User: The target is a YdeI/OmpD-associated family protein from Candidatus Woesearchaeota archaeon, and the binder is a nanobody.
Target sequence: MVTKDEAKRYLCDAAPEQCFWINNGPILKNIEELANALPGMAEDTFRHHVNNEKNDFSSWVRDVIGDQKLANELASSKNRDSALKKIRNRLNSLKKKAG
Starting binder sequence: EVQLVESGGGLVQTGGSLRLSCTASGSIRGFDQMGWYRQVPGTQYELVAGINSGGSITYEDSVKGRFTISRDNAKNTLYLQMNSLKPEDTGMYYCAGVLIGGYTPSWGQGTQVTVSS

Predicted complex (target, then binder):
Amino acid sequence: MVTKDEAKRYLCDAAPEQCFWINNGPILKNIEELANALPGMAEDTFRHHVNNEKNDFSSWVRDVIGDQKLANELASSKNRDSALKKIRNRLNSLKKKAG
Amino acid sequence: EVQLVESGGGLVQTGGSLRLSCTASGSIRGFDQMGWYRQVPGTQYELVAGINSGGSITYEDSVKGRFTISRDNAKNTLYLQMNSLKPEDTGMYYCAGVLIGGYTPSWGQGTQVTVSS
């Protein structure tokens, strides 16, 4: 169970040097911005970050945002729609907990 | 590790111009995306301008029409041409870039820009 303080922290902006730079796309400061970017993301852009060799979104959420549960769920996501659903569900849960 | 080195900052009067340069220790072609960030002491960093490997450019709204970002691969340099400078543009300016295959930036040490009234 995530605490209120943890939920607030996971929703915060990353430091500028730790923001996610989507290949040929926007710079993301937090997980909500990632959720907003996924619906319009070209498949080639998604596959640049999520492929058989890596999942940059999972890595960023784990190492920068610090949300291990979401990072694990993203690591098993095979496509953009699955990733988006997991992020949206997590955002709703975190926002409710943070108040 | 790739290093980025900024130069070209200084003191300028309102309405003046400066051209910032950022030279990479490796090839600038090794970056997928590059950009300029600025910080006024006591505030958060803000993106000023960015450019990706495909040539797409993004500007922060307050600098549109006044600032121009560009790359010169032959000189291995990223530029920021700053025209019509205002006191509000005062701050430390940082060059940053994301290497091919990466997703977070490498940062330079910064160059100070001061715009006097």
């Amino acid at each position: 169970m995530v605490t209120k303080d943890e939920a607030k922290r996971y929703l915060c902006d990353a430091a500028p040097e730790q923001c996610f730079w989507i290949n040929n796309g926007p710079i993301l400061k937090n997980i909500e911005e990632l959720a907003n970017a996924l619906p319009g993301m070209a498949e080639d852009t998604f596959r640049h970050h999520v492929n058989n060799e890596k999942n940059d979104f999972s890595s960023w959420v784990r190492d920068v945002i610090g949300d291990q549960k979401l990072a694990n769920e993203l690591a098993s996501s095979k496509n953009r729609d699955s990733a988006l659903k997991k992020i949206r569900n997590r955002l709703n849960s975190l926002k409710k907990k943070a108040g | 590790e790739v290093q980025l080195v900024e130069s070209g900052g200084g003191l300028v009067q309102t309405g003046g111009s400066l051209r910032l340069s950022c030279t990479a220790s490796g090839s600038i072609r090794g970056f997928d995306q590059m950009g300029w960030y600025r910080q006024v002491p006591g505030t958060q960093y803000e993106l000023v301008a960015g450019i990706n490997s495909g040539g797409s450019i993004t500007y922060e709204d307050s600098v549109k029409g006044r600032f121009t970002i560009s790359r010169d691969n032959a000189k291995n340099t990223l530029y920021l041409q700053m025209n019509s400078l205002k006191p509000e543009d005062t701050g430390m300016y940082y060059c940053a870039g994301v290497l091919i295959g990466g997703y977070t930036p490498s940062w330079g040490q910064g160059t100070q820009v001061t715009v006097s009234s």
Everything discussed here, structures and binding effects alike, is computed, and nothing has been measured. Round one is G to D at position 54, in the binder's CDR2. Stronger binder, weaker binder, or no change?

Advisor: Stronger binder, by a large predicted margin. G54 has no steady contact with the target, and D54 itself only grazes the target's N24. The clearer changes are next door: the binder's S53 gains a hydrogen bond to N23 and another, from its backbone, to N24, while N52 loses its bond to N24. A likely reason is that a small, charged side chain suits this polar, asparagine-rich edge. D54 joins the parent sequence.

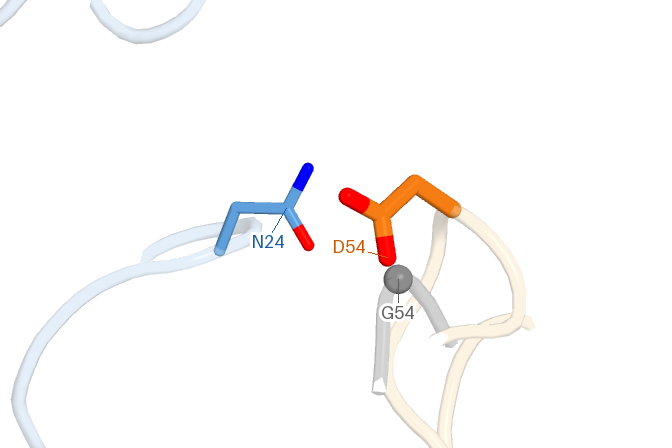
Close-up of G to D at position 54, with the old side chain in gray, the new one in orange and the target's N24 in blue. Throughout, dashed lines are the polar contacts of just the one model drawn; the text counts only contacts that most of the models share.

User: Next, Y to N at position 103, in CDR3. Is this variant predicted to be a stronger binder?

Advisor: No, it is predicted to be a much weaker one. In the parent sequence, Y103 lies against the target's F20, D56, S59 and W60, and its backbone pairs with that of W21. N103 can't be placed reliably in the model, so its new contacts are unknown. The probable problem is that asparagine is small and polar, with no ring to cover F20 and W60. Y103 stays.

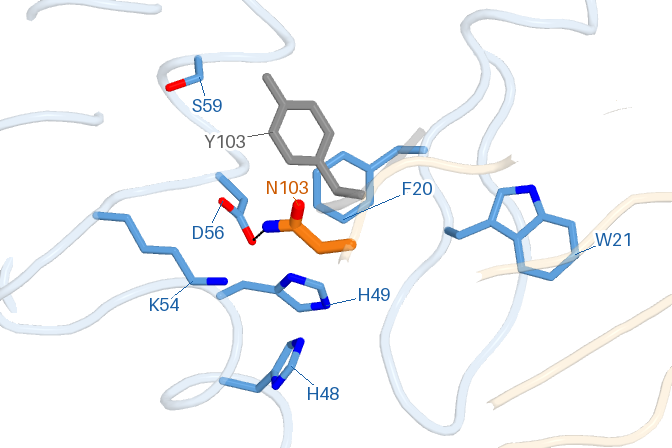
Close-up of Y to N at position 103, drawn with the target's F20, W21, H48, H49, K54, D56 and S59.

User: What about A to Q at position 96, also in CDR3? Does it compromise recognition of the target?

Advisor: Yes, recognition is predicted to be badly compromised. A96 sits against the target's W21, and Q96 still does. The binder's N52 even picks up a contact with N24, so the contact list doesn't explain the drop. One possibility is that the longer side chain is too bulky for this spot. A96 is kept.

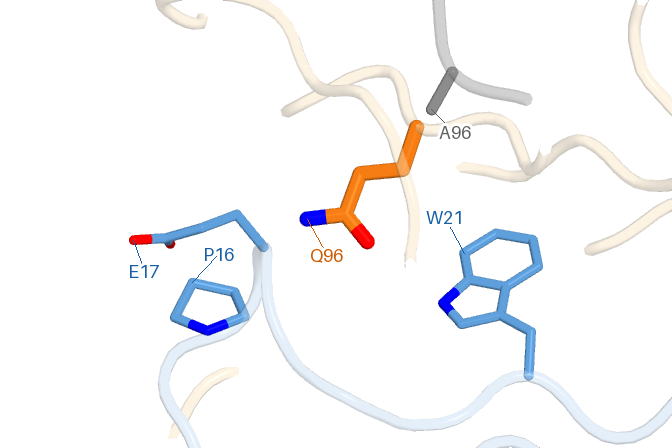
Close-up of A to Q at position 96, drawn with the target's P16, E17 and W21.

User: Back to position 103, this time Y to M. In which direction does the swap push binding?

Advisor: Sharply downward, in the prediction. The tyrosine's contacts with F20, D56, S59 and W60 are again the ones at stake, and M103, like N103, has no dependable position in the model. Methionine is greasy but not aromatic, which suggests that a hydrophobic side chain alone is not enough here. The parent sequence keeps Y103.

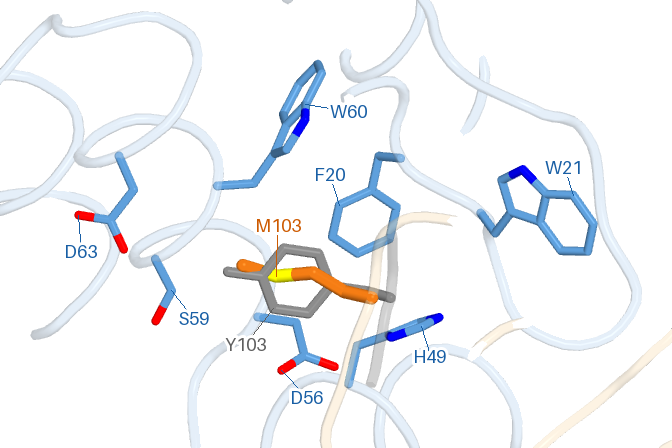
Close-up of Y to M at position 103, drawn with the target's F20, W21, H49, D56, S59, W60 and D63.

User: And A to M at position 96? Which bin: stronger, weaker, or no change?

Advisor: Weaker binder, and the predicted loss is large. M96 keeps the alanine's contact with the target's W21 and adds one with I27, yet S53 loses its backbone hydrogen bond to N24. Glutamine and methionine differ in polarity but are both much larger than alanine, so size is the likelier common fault. A96 remains.

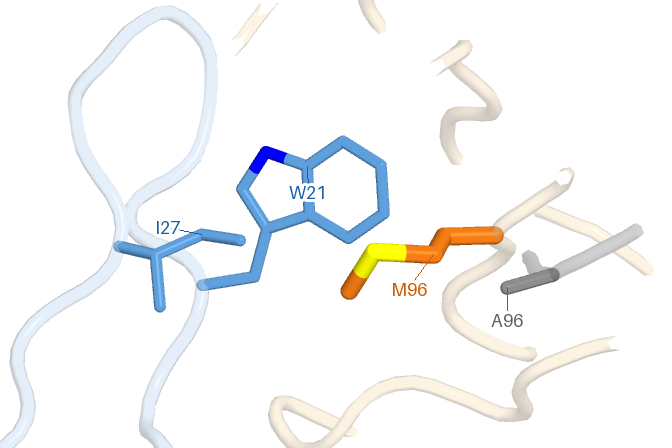
Close-up of A to M at position 96, drawn with the target's W21 and I27.

User: Now CDR1, with D to L at position 32. Is that variant a stronger binder?

Advisor: No, it is predicted to bind about as well as the parent sequence. D32 only brushes the target's N23 and H48. L32 settles more firmly on H48, and S53 gains a hydrogen bond to N24, but neither change shows up as a benefit. This position probably matters little to the interface. The swap is not carried forward, so D32 stays.

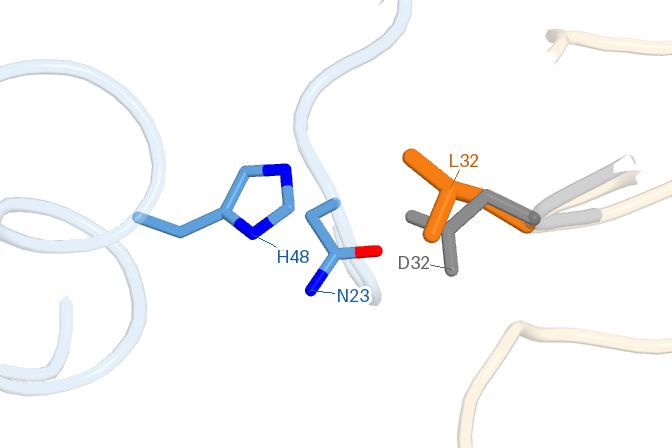
Close-up of D to L at position 32, drawn with the target's N23 and H48.

User: V to A at position 98, in CDR3: does it compromise recognition?

Advisor: Yes, recognition is predicted to suffer, though not drastically. V98 rests on the target's W21, and A98 still touches it. Elsewhere, Q33 gains a hydrogen bond to the backbone of I22, while P105 gives up E17 for C19 and I27. Those gains don't make up the difference, perhaps because alanine offers W21 less hydrophobic surface. V98 stays.

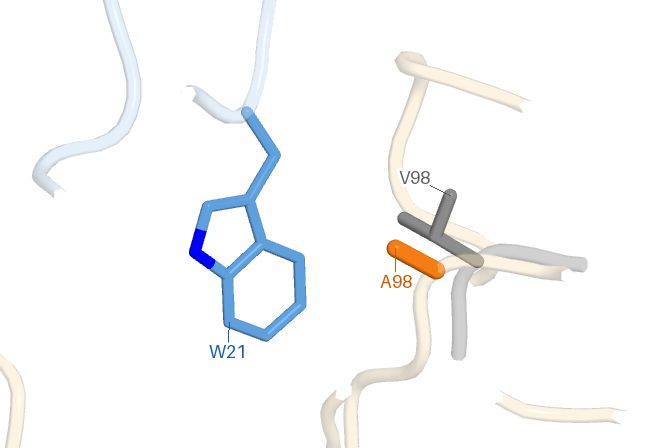
Close-up of V to A at position 98, drawn with the target's W21.

User: Its neighbor in CDR3 is next, G to Y at position 97. Which way does binding move?

Advisor: Downward, and by a lot, according to the prediction. G97 lightly touches the target's W21, whereas Y97 holds no steady contact with the target at all. N52 does gain a contact with N24. The large ring seems to add bulk at a tight spot without finding a partner. G97 is retained.

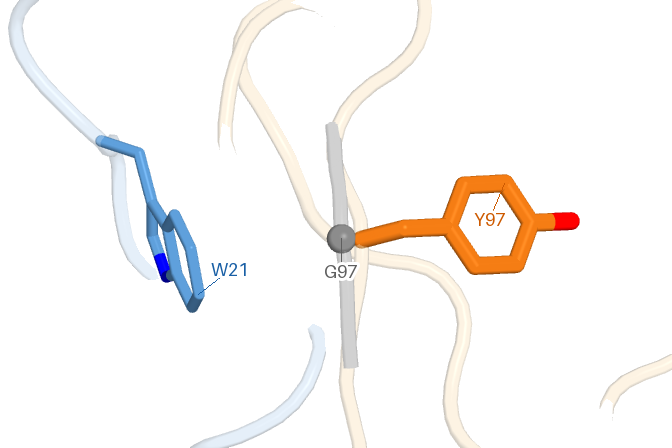
Close-up of G to Y at position 97, drawn with the target's W21.

User: In CDR2, take S to E at position 53. Stronger, weaker, or no change?

Advisor: Weaker binder, by a clear but not extreme predicted margin. S53 makes two hydrogen bonds, one from its side chain to the target's N23 and one from its backbone to N24. E53 keeps only the backbone bond. Q33 gains a bond to the backbone of I22, which doesn't compensate. Glutamate is longer and charged, and apparently can't stand in for the compact serine. S53 stays.

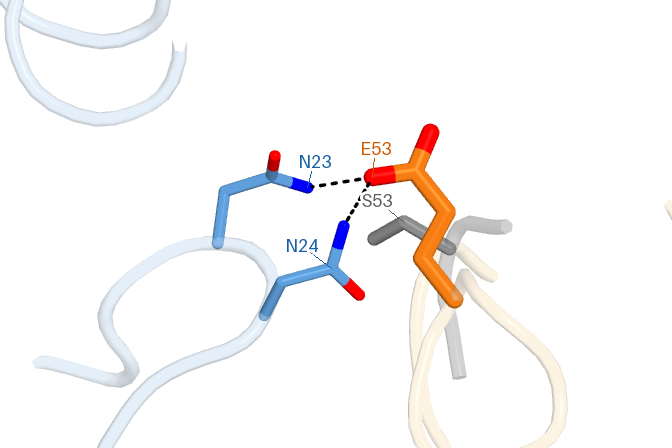
Close-up of S to E at position 53, drawn with the target's N23 and N24.

User: One residue earlier, N to F at position 52. Is the variant a stronger binder?

Advisor: No, it is predicted to be far weaker. N52 just grazes the target's N24. F52 presses against it more fully, but S53 loses its backbone hydrogen bond to that same residue. A greasy ring is probably a poor match for a polar asparagine, even with more contact. N52 is kept.

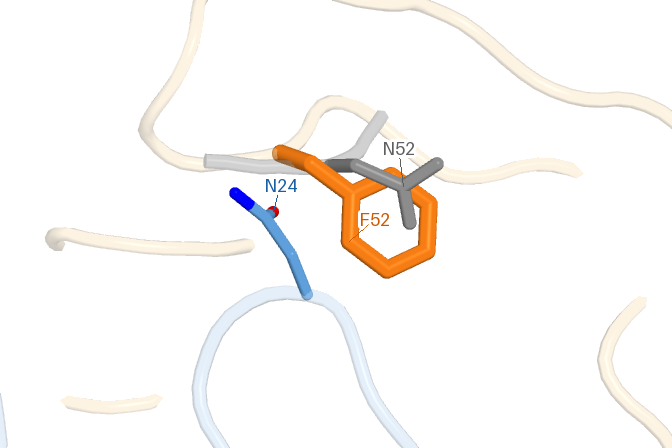
Close-up of N to F at position 52, drawn with the target's N24.

User: Same position, but N to D. Does this swap compromise recognition?

Advisor: No, recognition is predicted to improve. D52 turns a glancing touch into a real one: its side chain hydrogen-bonds to the backbone of the target's N24 and also rests against that residue. D54 now contacts N24 too, with a hydrogen bond from its own backbone. A short, charged side chain that can hydrogen-bond seems to suit this site. D52 enters the parent sequence alongside D54.

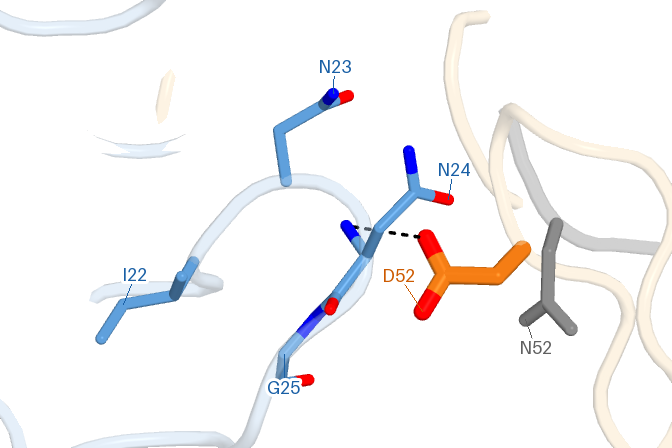
Close-up of N to D at position 52, drawn with the target's I22, N23, N24 and G25.

User: This round has two swaps at once: D to S at position 32 in CDR1, and Y to F at position 103 in CDR3. In which direction do they push binding?

Advisor: Upward, by a clear predicted margin. S32 has no steady contact with the target, where D32 had only a faint one. F103 keeps everything Y103 had: F20, D56, S59, W60 and the backbone pairing with W21. W107 also gains a contact with P16. The ring, rather than the tyrosine's hydroxyl, may be what position 103 needs, but neither swap was tried alone, so the credit can't be divided. Both join the parent sequence.

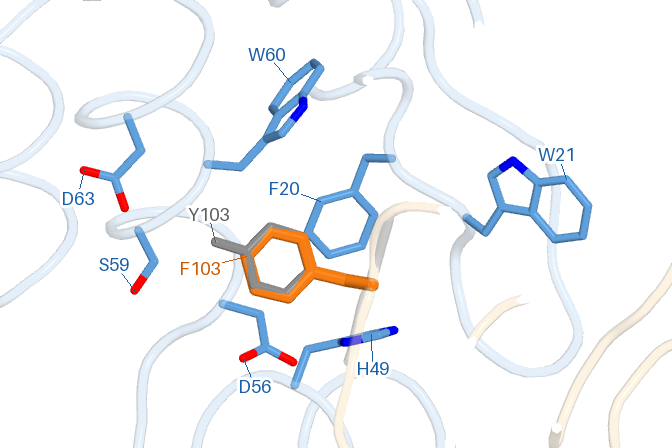
Close-up of Y to F at position 103, drawn with the target's F20, W21, H49, D56, S59, W60 and D63.

User: Another pair: D to E at position 54 in CDR2, with G to R at position 97 in CDR3. Which bin?

Advisor: Weaker binder, with a large predicted loss. D54 touches the target's N24 and hydrogen-bonds to it through its backbone, while G97 lightly meets W21. Neither E54 nor R97 can be placed with confidence, so the contacts can't say which swap does the harm. Bulk at position 97 is one suspect, since tyrosine also fared badly there. Neither is kept.

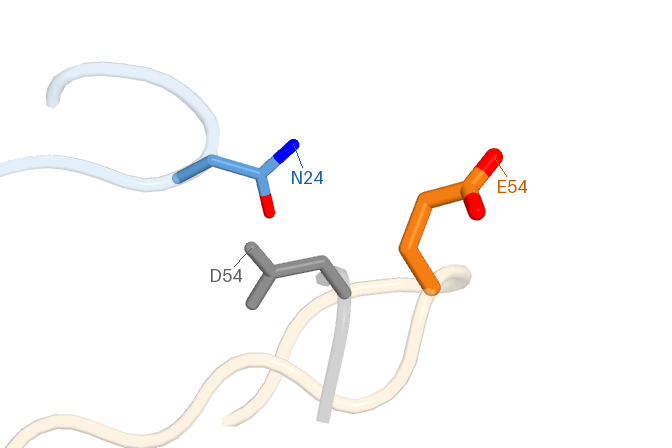
Close-up of D to E at position 54, drawn with the target's N24.

User: G to T at position 101, in CDR3. Is that a stronger binder?

Advisor: No, the prediction is a much weaker one. Both G101 and T101 only skim the target's K54, so the local contact hardly changes. The losses are in CDR2: D52 drops its hydrogen bonds to the backbones of N24 and G25, and S53 drops its bond to N23. I100 gains a backbone bond to H48. Perhaps the added side chain disturbs the loop, though the contacts don't prove it. G101 stays.

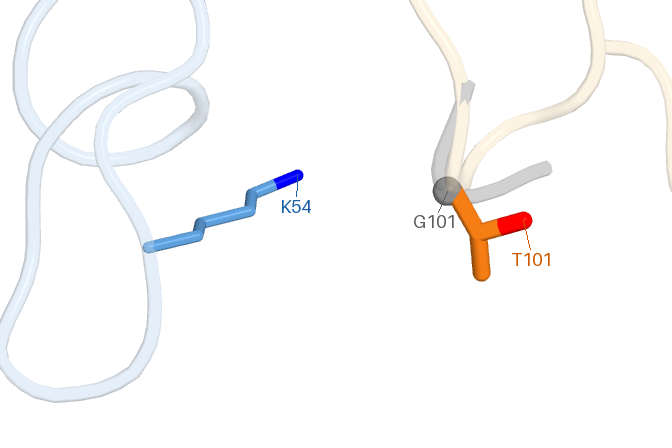
Close-up of G to T at position 101, drawn with the target's K54.

User: Two together again: Q to E at position 33 in CDR1, and F to I at position 103 in CDR3. Is recognition compromised?

Advisor: Yes, severely, by the prediction. Q33 touches W21 and hydrogen-bonds to the backbone of I22. E33 still touches W21, but now bonds to it and to the backbone of N24. I103 keeps F20, D56 and the backbone pairing with W21 but loses S59 and W60. Farther off, P105 and W107 reach I27 and W107 bonds to the backbone of P16, while Y45 leaves P16 and D52 loses its bonds to the backbones of N24 and G25. The missing aromatic ring may contribute, but the two effects can't be separated. Q33 and F103 remain.

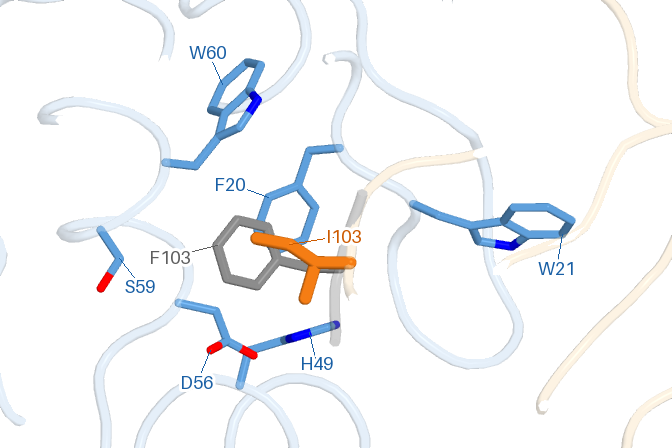
Close-up of F to I at position 103, drawn with the target's F20, W21, H49, D56, S59 and W60.

User: Then G to D at position 35 in CDR1, together with D to E at position 54 in CDR2. Which way does binding go?

Advisor: Steeply downward, in the prediction. G35 has no steady contact with the target, while D54 has its contact and backbone hydrogen bond with N24. Neither new side chain has a trustworthy position, so the contacts leave the cause open. E54 has now appeared in two poor pairs, but never by itself. The parent sequence is unchanged.

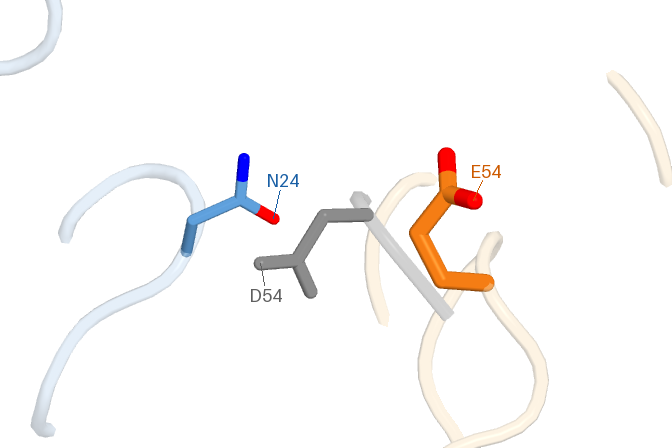
Close-up of D to E at position 54, drawn with the target's N24.

User: Position 98 again, now V to L. Stronger, weaker, or no change?

Advisor: Weaker binder, by a wide predicted margin. L98 still sits on the target's W21, as V98 does. However, Q33 loses its hydrogen bond to the backbone of I22, and D52 loses both its contact with N24 and its bond to that residue's backbone. Alanine is smaller than valine and leucine larger, so this spot seems to call for an intermediate size. V98 stays.

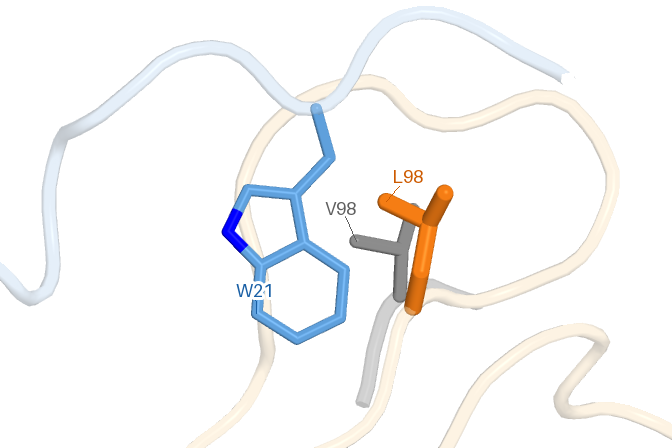
Close-up of V to L at position 98, drawn with the target's W21.

User: And D to Y at position 54, in CDR2: a stronger binder?

Advisor: No, a far weaker one is predicted. Y54 still touches the target's N24 but loses the backbone hydrogen bond that D54 makes. D52 lets go of the backbones of N24 and G25, and S53 trades its bond to N23 for one to N24. Q33 gains a bond to the backbone of N24. A bulky, uncharged ring seems a poor replacement for a small acid here. D54 stays.

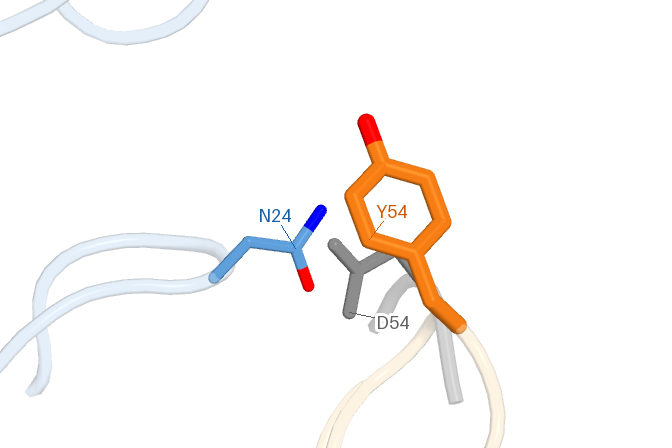
Close-up of D to Y at position 54, drawn with the target's N24.

User: Where does that leave the design?

Advisor: The best design carries four swaps: G to D at 54, N to D at 52, and the pair D to S at 32 with Y to F at 103. It is predicted to bind far better than the starting sequence.
Final binder sequence: EVQLVESGGGLVQTGGSLRLSCTASGSIRGFSQMGWYRQVPGTQYELVAGIDSDGSITYEDSVKGRFTISRDNAKNTLYLQMNSLKPEDTGMYYCAGVLIGGFTPSWGQGTQVTVSS

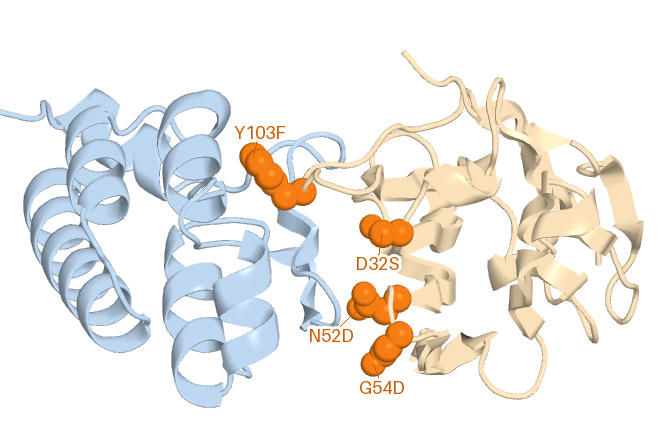
The whole final complex, with the target in pale blue, the binder in pale orange and the side chains that differ from the start as orange spheres.

User: So what does this target want from a binder?

Advisor: The predictions favor an aromatic side chain at position 103, set against the target's F20, D56, S59 and W60. Tyrosine and phenylalanine both keep those contacts; asparagine and methionine fare much worse, and isoleucine does too, though only in a pair.

Around W21, they favor small or medium side chains: alanine at 96, valine at 98 and glycine at 97. Larger replacements at 96 and 98 lose heavily even while still touching W21, and so does tyrosine at 97. Trimming 98 to alanine also costs something.

Facing N23, N24 and G25, they favor short polar or acidic side chains in CDR2: aspartate at 52 and 54, serine at 53. Aromatic rings at 52 or 54 are best avoided, as is glutamate at 53. Glutamate at 54 is doubtful, having been tried only alongside other swaps.

Glycine at 101 is worth keeping, though the reason is less certain. Position 32 looks tolerant, since leucine there changes little and serine appears in a pair that improves. The broader lesson is that more contact is not always better: several swaps keep or add a contact at their own position and are still predicted to weaken binding.